The target is an RNA-binding S4 domain-containing protein from Alphaproteobacteria.

Target sequence: MRIDRFLFFIRLVKSRTLAQGIVAEGRIRIDGRRAAKPSEEVREGSVIALPLRGEVRVIRVLTLPKRRGPPAEARAHYDEIPANVSQENGGD

Starting minibinder sequence: QKERSALAALVAYAVYQTAMDYGGKEAEKIYEKSVKNFRKNGILKGMSAEEVKKYAEDLESSPEGREYLKEIFEISKQ

Modelled complex:
Amino acid sequence: MRIDRFLFFIRLVKSRTLAQGIVAEGRIRIDGRRAAKPSEEVREGSVIALPLRGEVRVIRVLTLPKRRGPPAEARAHYDEIPANVSQENGGD
Amino acid sequence: QKERSALAALVAYAVYQTAMDYGGKEAEKIYEKSVKNFRKNGILKGMSAEEVKKYAEDLESSPEGREYLKEIFEISKQ
Repeated sequence: MRIDRFLFFIRLVKSRTLAQGIVAEGRIRIDGRRAAKPSEEVREGSVIALPLRGEVRVIRVLTLPKRRGPPAEARAHYDEIPANVSQENGGD
Repeated sequence: QKERSALAALVAYAVYQTAMDYGGKEAEKIYEKSVKNFRKNGILKGMSAEEVKKYAEDLESSPEGREYLKEIFEISKQ
């Protein structure tokens, strides 16, 4: 799934144009590597680091959304790292 | 240095490198703000902002560290 569409569908970015711009500026890293194009692929298990409101957020993709759904549906698609370190979901 | 959890290495590297993509004074501001939550009660608890920076730099600066980064990001996809 394209990174720009993914970020829009999970409601981390409020418009497709804004998502495309952030990726095009080289501000997003997927699995530690800078995303070169808004079309860069995101997969289940991908780790995305992105700047939001002057702060780097780190998320893990759980499942890929098929639409821009309501906020609760959007949040089901990713985990925020490491707000839940004690849950050990990523530690395996 | 010390072995840290794969998740700690992943977070330290991701946060530092993503902040540094901004360059200059803006990069420092974003880094300091970003690392604060991870240091206080998160995966980087017990590390200073300078220690996190050094750790992230050391991971990228050596062949061993870069190989480790590849492994931890590949494992995260399992």

All structures and outcomes here are computed predictions rather than measurements, and real binding may differ.

Q: How is binding affected by leucine in place of Phe73, in the binder's fourth helix?

A: Negatively, according to the prediction. Phe73 lies against the target's Asp31, Gly32 and Val47, whereas leucine reaches Asp31 and Val47 but misses Gly32. Glycine leaves the backbone exposed, and a flat ring probably covers it better than a short, branched side chain. The starting design remains the reference, the best design so far and the one on which the next variant is built.

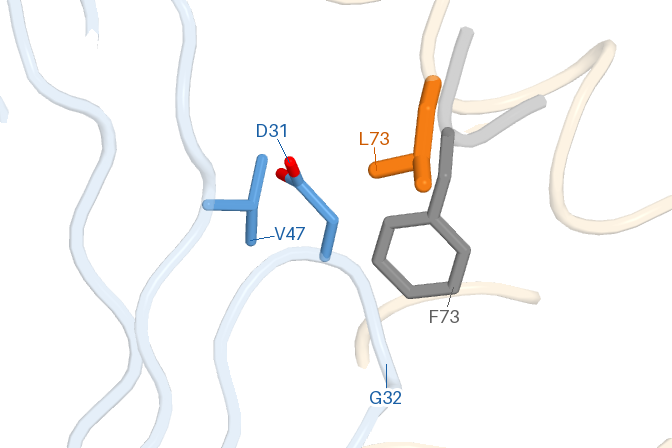
Leucine (orange) in place of the binder's Phe73 (gray), with target residues Asp31, Gly32 and Val47 in blue. Dashes in these pictures mark polar contacts in a single prediction; some don't hold up in repeat predictions, and the text doesn't count them.

Q: How does the thermodynamic favourability of binding respond to tryptophan in place of Gln17, in the binder's first helix?

A: It is predicted to go up. Glutamine rests against the target's Arg29 and tryptophan only grazes it, so the local contacts do not explain the gain. Elsewhere, binder Val11 meets target Ile81, and binder Ser76 forms a hydrogen bond to the backbone of target Gly45, which may reflect a small shift in how the binder sits. This variant becomes the reference.

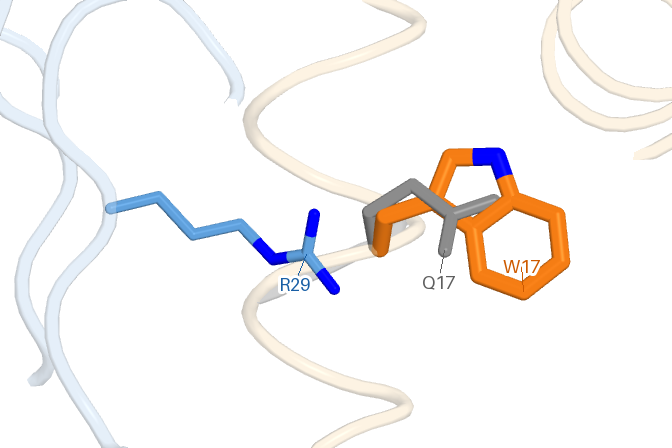
Tryptophan in place of the binder's Gln17, with target residue Arg29.

Q: Would leucine in place of Phe38, in the binder's second helix, tighten or loosen the grip on the target?

A: Neither, in the model. Phenylalanine leans on the target's Ile81, while the smaller leucine just brushes Pro82 and Asn84 in the same target loop. Binder Val11 also loses touch with Ile81, so these contacts seem to contribute little. The reference keeps Phe38.

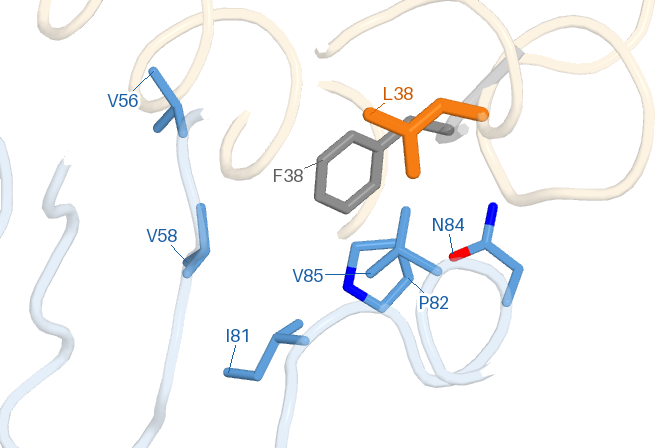
Leucine in place of the binder's Phe38, with target residues Val56, Val58, Ile81, Pro82, Asn84 and Val85.

Q: Imagine a binder that differs from the reference only by arginine in place of Phe73, in the fourth helix. How would its affinity compare?

A: Its predicted affinity is roughly unchanged. Arginine gives up the ring's contacts with target Gly32 and Val47, but stays against Asp31 and hydrogen-bonds to its backbone. It also lies along the target's Arg33, bringing like charges close. Binder Leu10 gains contact with target Asp31, and binder Ser76 loses its bond to target Gly45. The new backbone bond, which a leucine side chain cannot make, may help offset the losses. Phe73 stays.

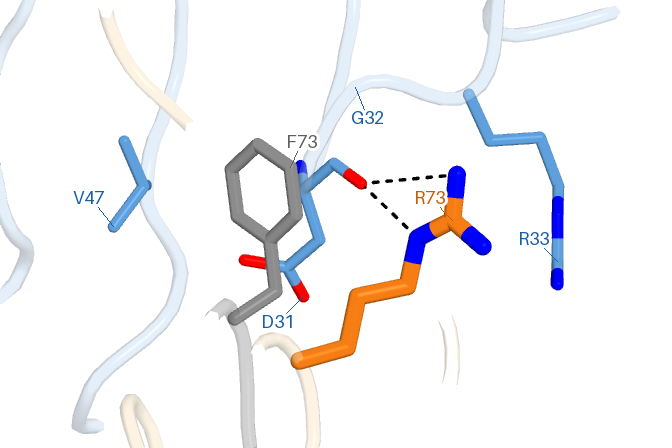
Arginine in place of the binder's Phe73, with target residues Asp31, Gly32, Arg33 and Val47.

Q: Could you tell me whether the variant with glutamine in place of Asn37, in the binder's second helix, loses or gains affinity?

A: Neither gain nor loss is expected. In the reference, asparagine only skims the target's Glu55 and Ala83, and the longer glutamine finds no lasting partner. Binder Ile43 picks up target Pro82, while binder Val11 and Phe38 let go of target Ile81. Extending such a lightly engaged amide seems to matter little, and the mutation is not kept.

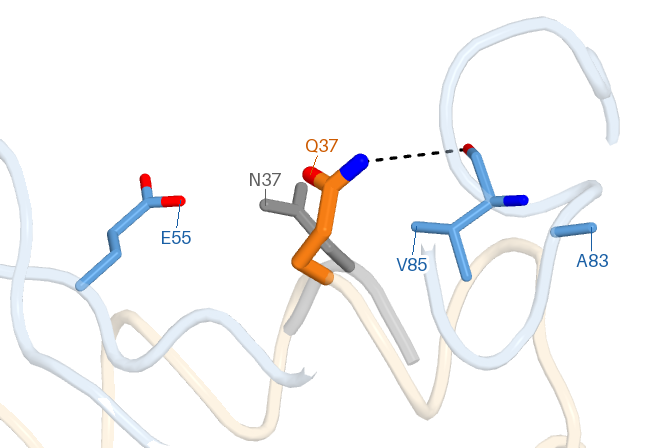
Glutamine in place of the binder's Asn37, with target residues Glu55, Ala83 and Val85.

Q: Would swapping the reference for a variant with glycine in place of Asn41, in the second helix, improve our binder?

A: No, it is predicted to be a lateral change. Asparagine sits against the target's Asn84, whereas glycine, with no side chain, makes only a glancing contact with target Ser86. The asparagine side chain therefore appears dispensable. The reference is unchanged.

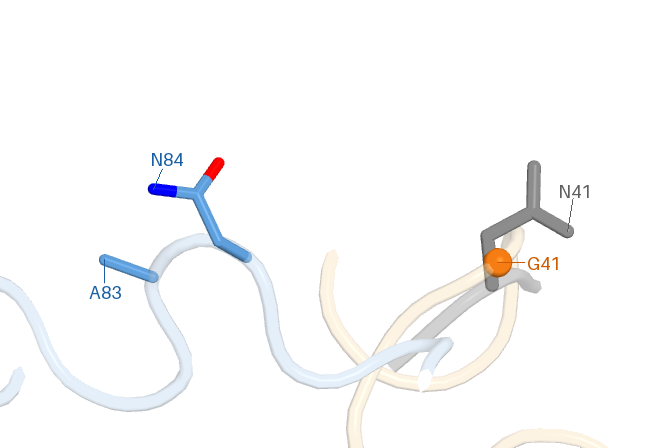
Glycine in place of the binder's Asn41, with target residues Ala83 and Asn84.

Q: How is binding affected by tyrosine in place of Asp21, in the binder's first helix?

A: Negatively, in the model. Aspartate forms salt bridges with the target's Arg29 and Arg34. Tyrosine instead touches target Glu25, Gly26 and Arg34 and hydrogen-bonds to the Glu25 backbone, while binder Ser76 loses its bond to target Gly45. The neutral ring's contacts probably cannot make up for a well-placed negative charge beside the arginines. Asp21 stays.

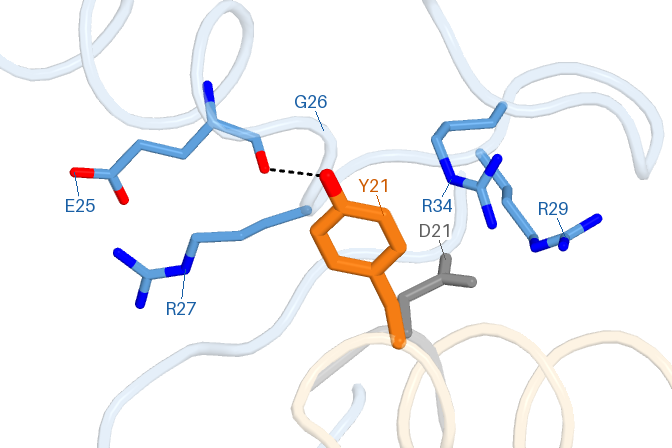
Tyrosine in place of the binder's Asp21, with target residues Glu25, Gly26, Arg27, Arg29 and Arg34.

Q: What happens to the thermodynamic favourability of binding with alanine in place of Tyr22, in the binder's first helix?

A: The computed favourability goes up. Tyrosine presses against the target's Arg27 and Pro51, and alanine retains only a faint contact with Arg27. However, binder Thr18 now reaches target Leu50 and binder Ile43 meets target Pro82, although the bond from binder Ser76 to target Gly45 is lost. Removing the bulky ring may let the helix settle more snugly onto the target's strand. This variant, carrying Trp17 and Ala22, becomes the reference.

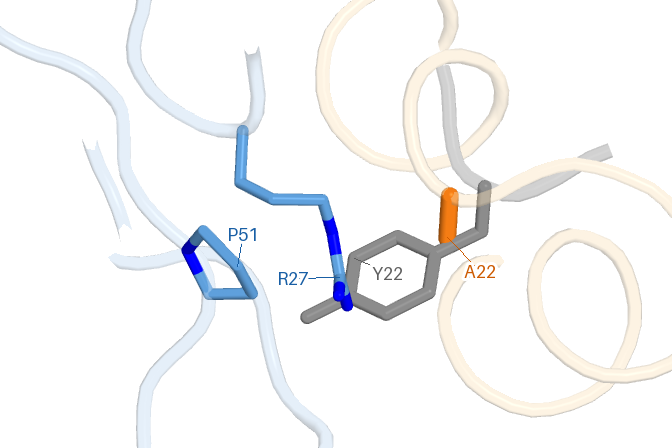
Alanine in place of the binder's Tyr22, with target residues Arg27 and Pro51.

Q: Would glutamine in place of Leu7, early in the binder's first helix, tighten or loosen the grip?

A: Likely neither, by the prediction. Both side chains rest on the target's Ile81, and no other contacts change. Since a polar amide does about as well as leucine, the position does not seem to need a strongly hydrophobic residue. The reference keeps Leu7.

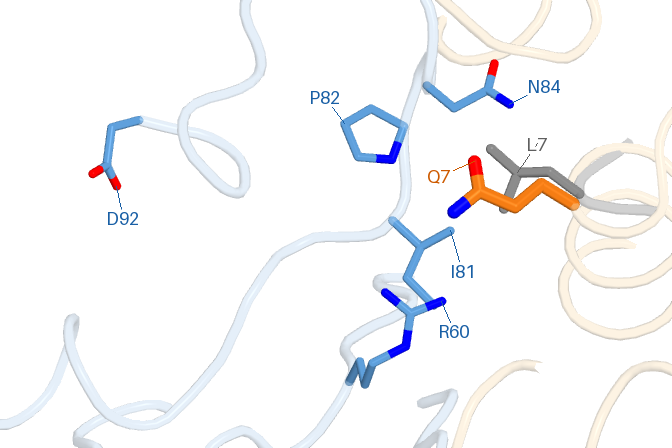
Glutamine in place of the binder's Leu7, with target residues Arg60, Ile81, Pro82, Asn84 and Asp92.

Q: Picture the reference with tyrosine in place of Thr18, in its first helix. How would the affinity compare?

A: Predicted affinity is far lower. Threonine nestles against Ala49, Leu50 and Val56 on the target's strands. With tyrosine, the binder cannot be placed reliably on the target, so there are no new contacts to interpret. A plausible reading is that the large ring does not fit a space suited to threonine. Thr18 stays.

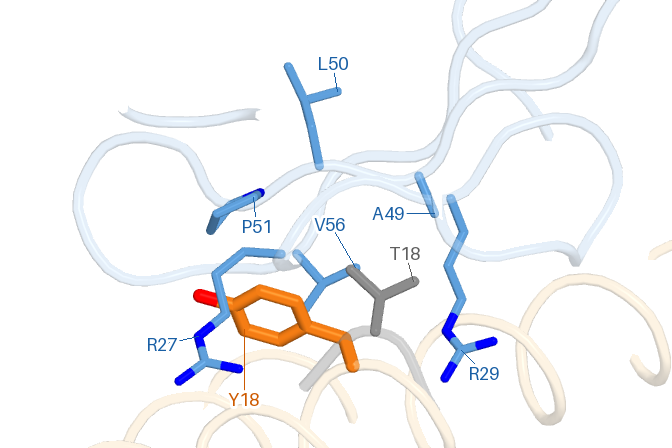
Tyrosine in place of the binder's Thr18, with target residues Arg27, Arg29, Ala49, Leu50, Pro51 and Val56.

Q: Does the variant with histidine in place of Ile43, in the loop after the binder's second helix, lose or gain affinity?

A: The model shows neither gain nor loss. Histidine lies against the target's Pro82, as isoleucine does, while binder Leu7 slips away from target Ile81. The proline appears to accept either a branched hydrocarbon or a polar ring as its neighbour. The mutation is not carried forward.

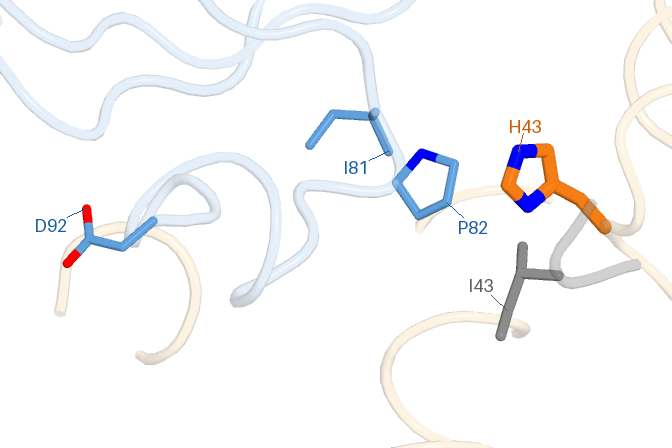
Histidine in place of the binder's Ile43, with target residues Ile81, Pro82 and Asp92.

Q: Would moving to a variant with glutamate in place of Asp21, in the first helix, improve our binder?

A: No, it is a predicted setback. Glutamate preserves the salt bridges to the target's Arg29 and Arg34 and adds contact with target Gly26, so the contacts alone do not account for the loss. Its extra methylene may give a poorer geometry, or more flexibility to surrender on binding. Taken with the tyrosine variant, this suggests that charge is not enough and that a short side chain matters. Asp21 is retained.

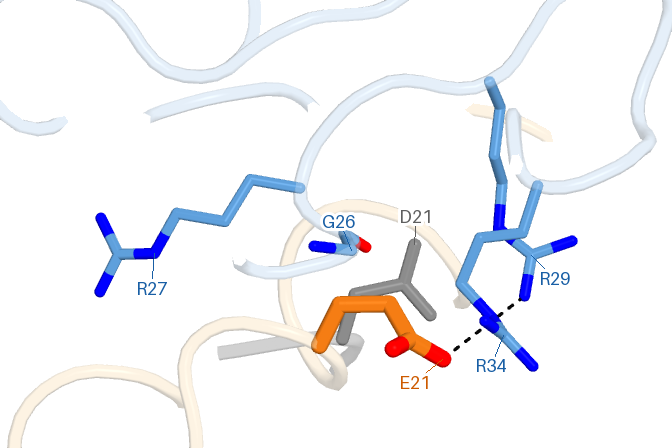
Glutamate in place of the binder's Asp21, with target residues Gly26, Arg27, Arg29 and Arg34.

Q: Now that the reference carries Trp17 and Ala22, how is binding affected by leucine in place of its Phe73?

A: Negatively, as predicted for the starting design. Leucine again holds on to the target's Asp31 and Val47 and loses Gly32, with no new bond of the kind arginine makes. The mutations in the first helix apparently leave this preference of the fourth helix intact. Phe73 stays.

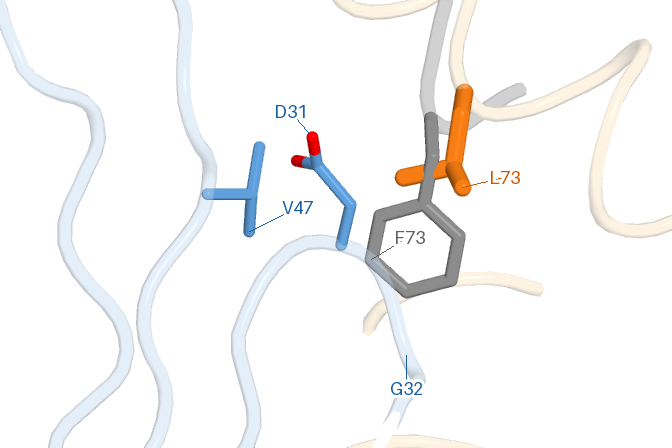
Leucine in place of the binder's Phe73, with target residues Asp31, Gly32 and Val47.

Q: How is the thermodynamic favourability of binding affected by arginine in place of Lys77, in the binder's fourth helix?

A: It is essentially unaffected in the model. Both residues form a salt bridge with the target's Asp31 and touch its Gly45. Arginine adds some packing against Asp31 but also comes near the positive charge of target Arg43, and these effects may cancel. The reference keeps Lys77.

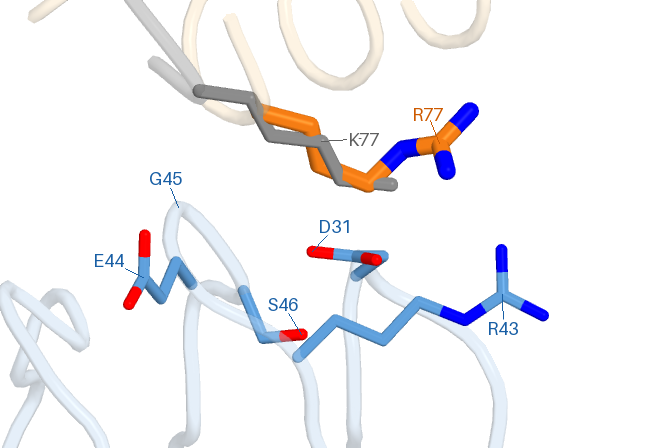
Arginine in place of the binder's Lys77, with target residues Asp31, Arg43, Glu44, Gly45 and Ser46.

Q: Would leucine in place of Tyr13, in the binder's first helix, tighten or loosen the grip?

A: It is expected to loosen it greatly. Leucine touches the target's Gly32 just as tyrosine does, but other contacts change. Binder Phe73 loses target Gly32 and Val47, binder Ile43 loses target Pro82, and binder Lys77 comes near the like-charged target Arg43, although binder Ala22 gains target Pro51. A flat ring at position 13 may help seat the rest of the interface. The mutation is not kept.

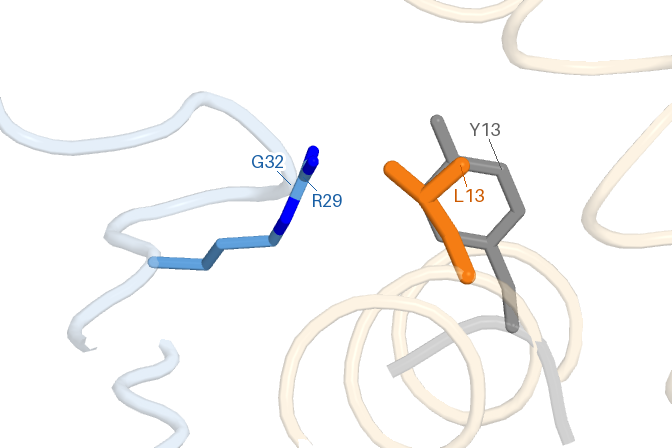
Leucine in place of the binder's Tyr13, with target residues Arg29 and Gly32.

Q: Suppose the binder differs from the reference only by glutamate in place of Trp17, in the first helix. How would its affinity compare?

A: Its computed affinity is lower. In the current reference, tryptophan lies against the target's Arg29. Glutamate keeps that contact and adds a salt bridge, so the contacts offer no direct explanation. Since tryptophan outperforms both glutamine and glutamate, a broad aromatic face may suit this arginine, which already has a charged partner in binder Asp21. Trp17 stays.

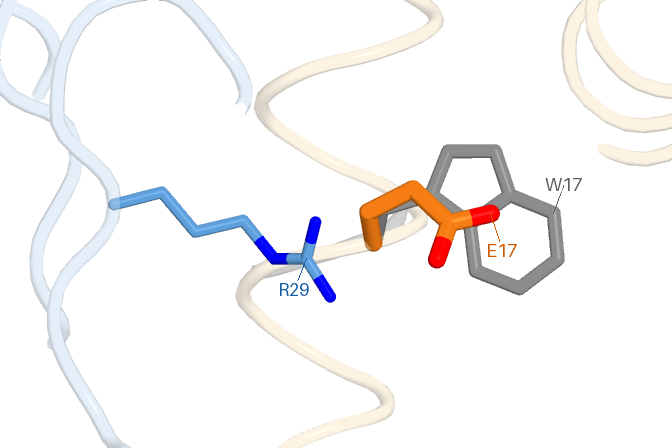
Glutamate in place of the binder's Trp17, with target residue Arg29.

Q: Could you say whether the variant with phenylalanine in place of Leu10, in the binder's first helix, loses or gains affinity?

A: It loses a great deal of predicted affinity. Leucine sits against the target's Val47, and phenylalanine reaches both Val47 and Val58. The extra contact does not explain the drop, but the larger, rigid ring may crowd the space between the helix and the target's strands. The reference keeps Leu10.

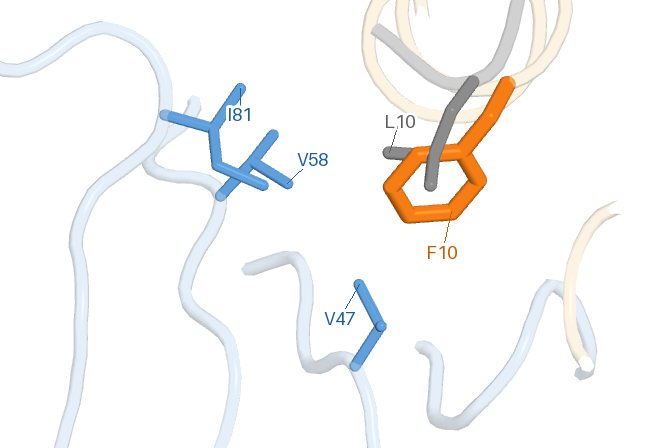
Phenylalanine in place of the binder's Leu10, with target residues Val47, Val58 and Ile81.

Q: Would swapping the reference for a variant with histidine in place of Tyr13, in the first helix, improve our binder?

A: Yes, an improvement is predicted. Histidine maintains the contact with the target's Gly32, while binder Ala14 gains contact with target Val58 and binder Ser76 regains its hydrogen bond to the backbone of target Gly45. Histidine is flat, unlike leucine, and smaller than tyrosine, so it may cover the glycine while letting the binder sit closer. This variant becomes the reference.

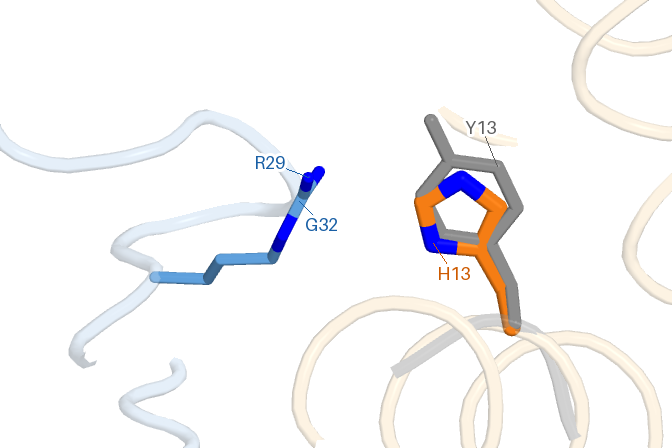
Histidine in place of the binder's Tyr13, with target residues Arg29 and Gly32.

The best design overall carries histidine in place of Tyr13, tryptophan in place of Gln17 and alanine in place of Tyr22. It is predicted to bind far better than the starting design, and its interface is modelled with confidence.

Final sequence: QKERSALAALVAHAVYWTAMDAGGKEAEKIYEKSVKNFRKNGILKGMSAEEVKKYAEDLESSPEGREYLKEIFEISKQ

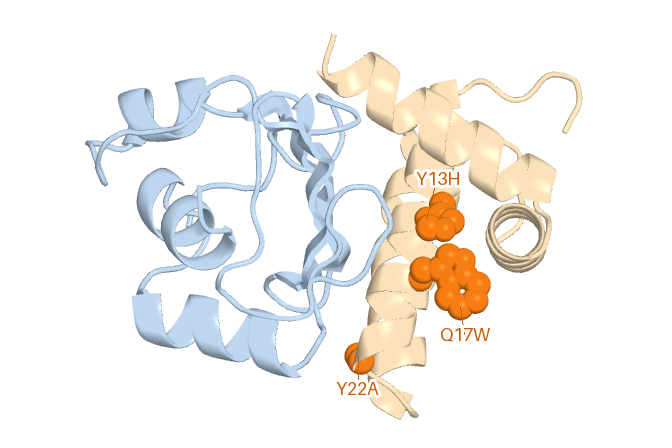
The whole final complex, with the target in pale blue, the binder in pale orange and the side chains that differ from the start as orange spheres.

Against this target, the predictions favor a binder whose first helix fits closely, with Leu10 against target Val47, Ala14 against target Val58, and Thr18 against target Ala49, Leu50 and Val56. Along the same helix, they favor a compact ring at position 13 beside target Gly32, tryptophan at 17 beside target Arg29, aspartate at 21 to pair with target Arg29 and Arg34, and a small residue at 22.

In the binder's fourth helix, they favor phenylalanine at 73 across target Asp31, Gly32 and Val47, though arginine does about as well through different contacts. Either lysine or arginine at 77 can pair with target Asp31. In the second helix, binder Lys33 and Ser34 hydrogen-bond to the target backbone at Arg53 and Val56, but no variant tests their importance. Binder positions 7, 37, 38, 41 and 43 each tolerate the mutation tried there.

The predictions disfavor large aromatic rings at binder positions 10 and 18, leucine at 13 or 73, glutamate at 17, and glutamate or tyrosine at 21. Several of these add a contact or a salt bridge and still fare worse, which suggests that the size and shape of a side chain matter more here than simply touching more of the target.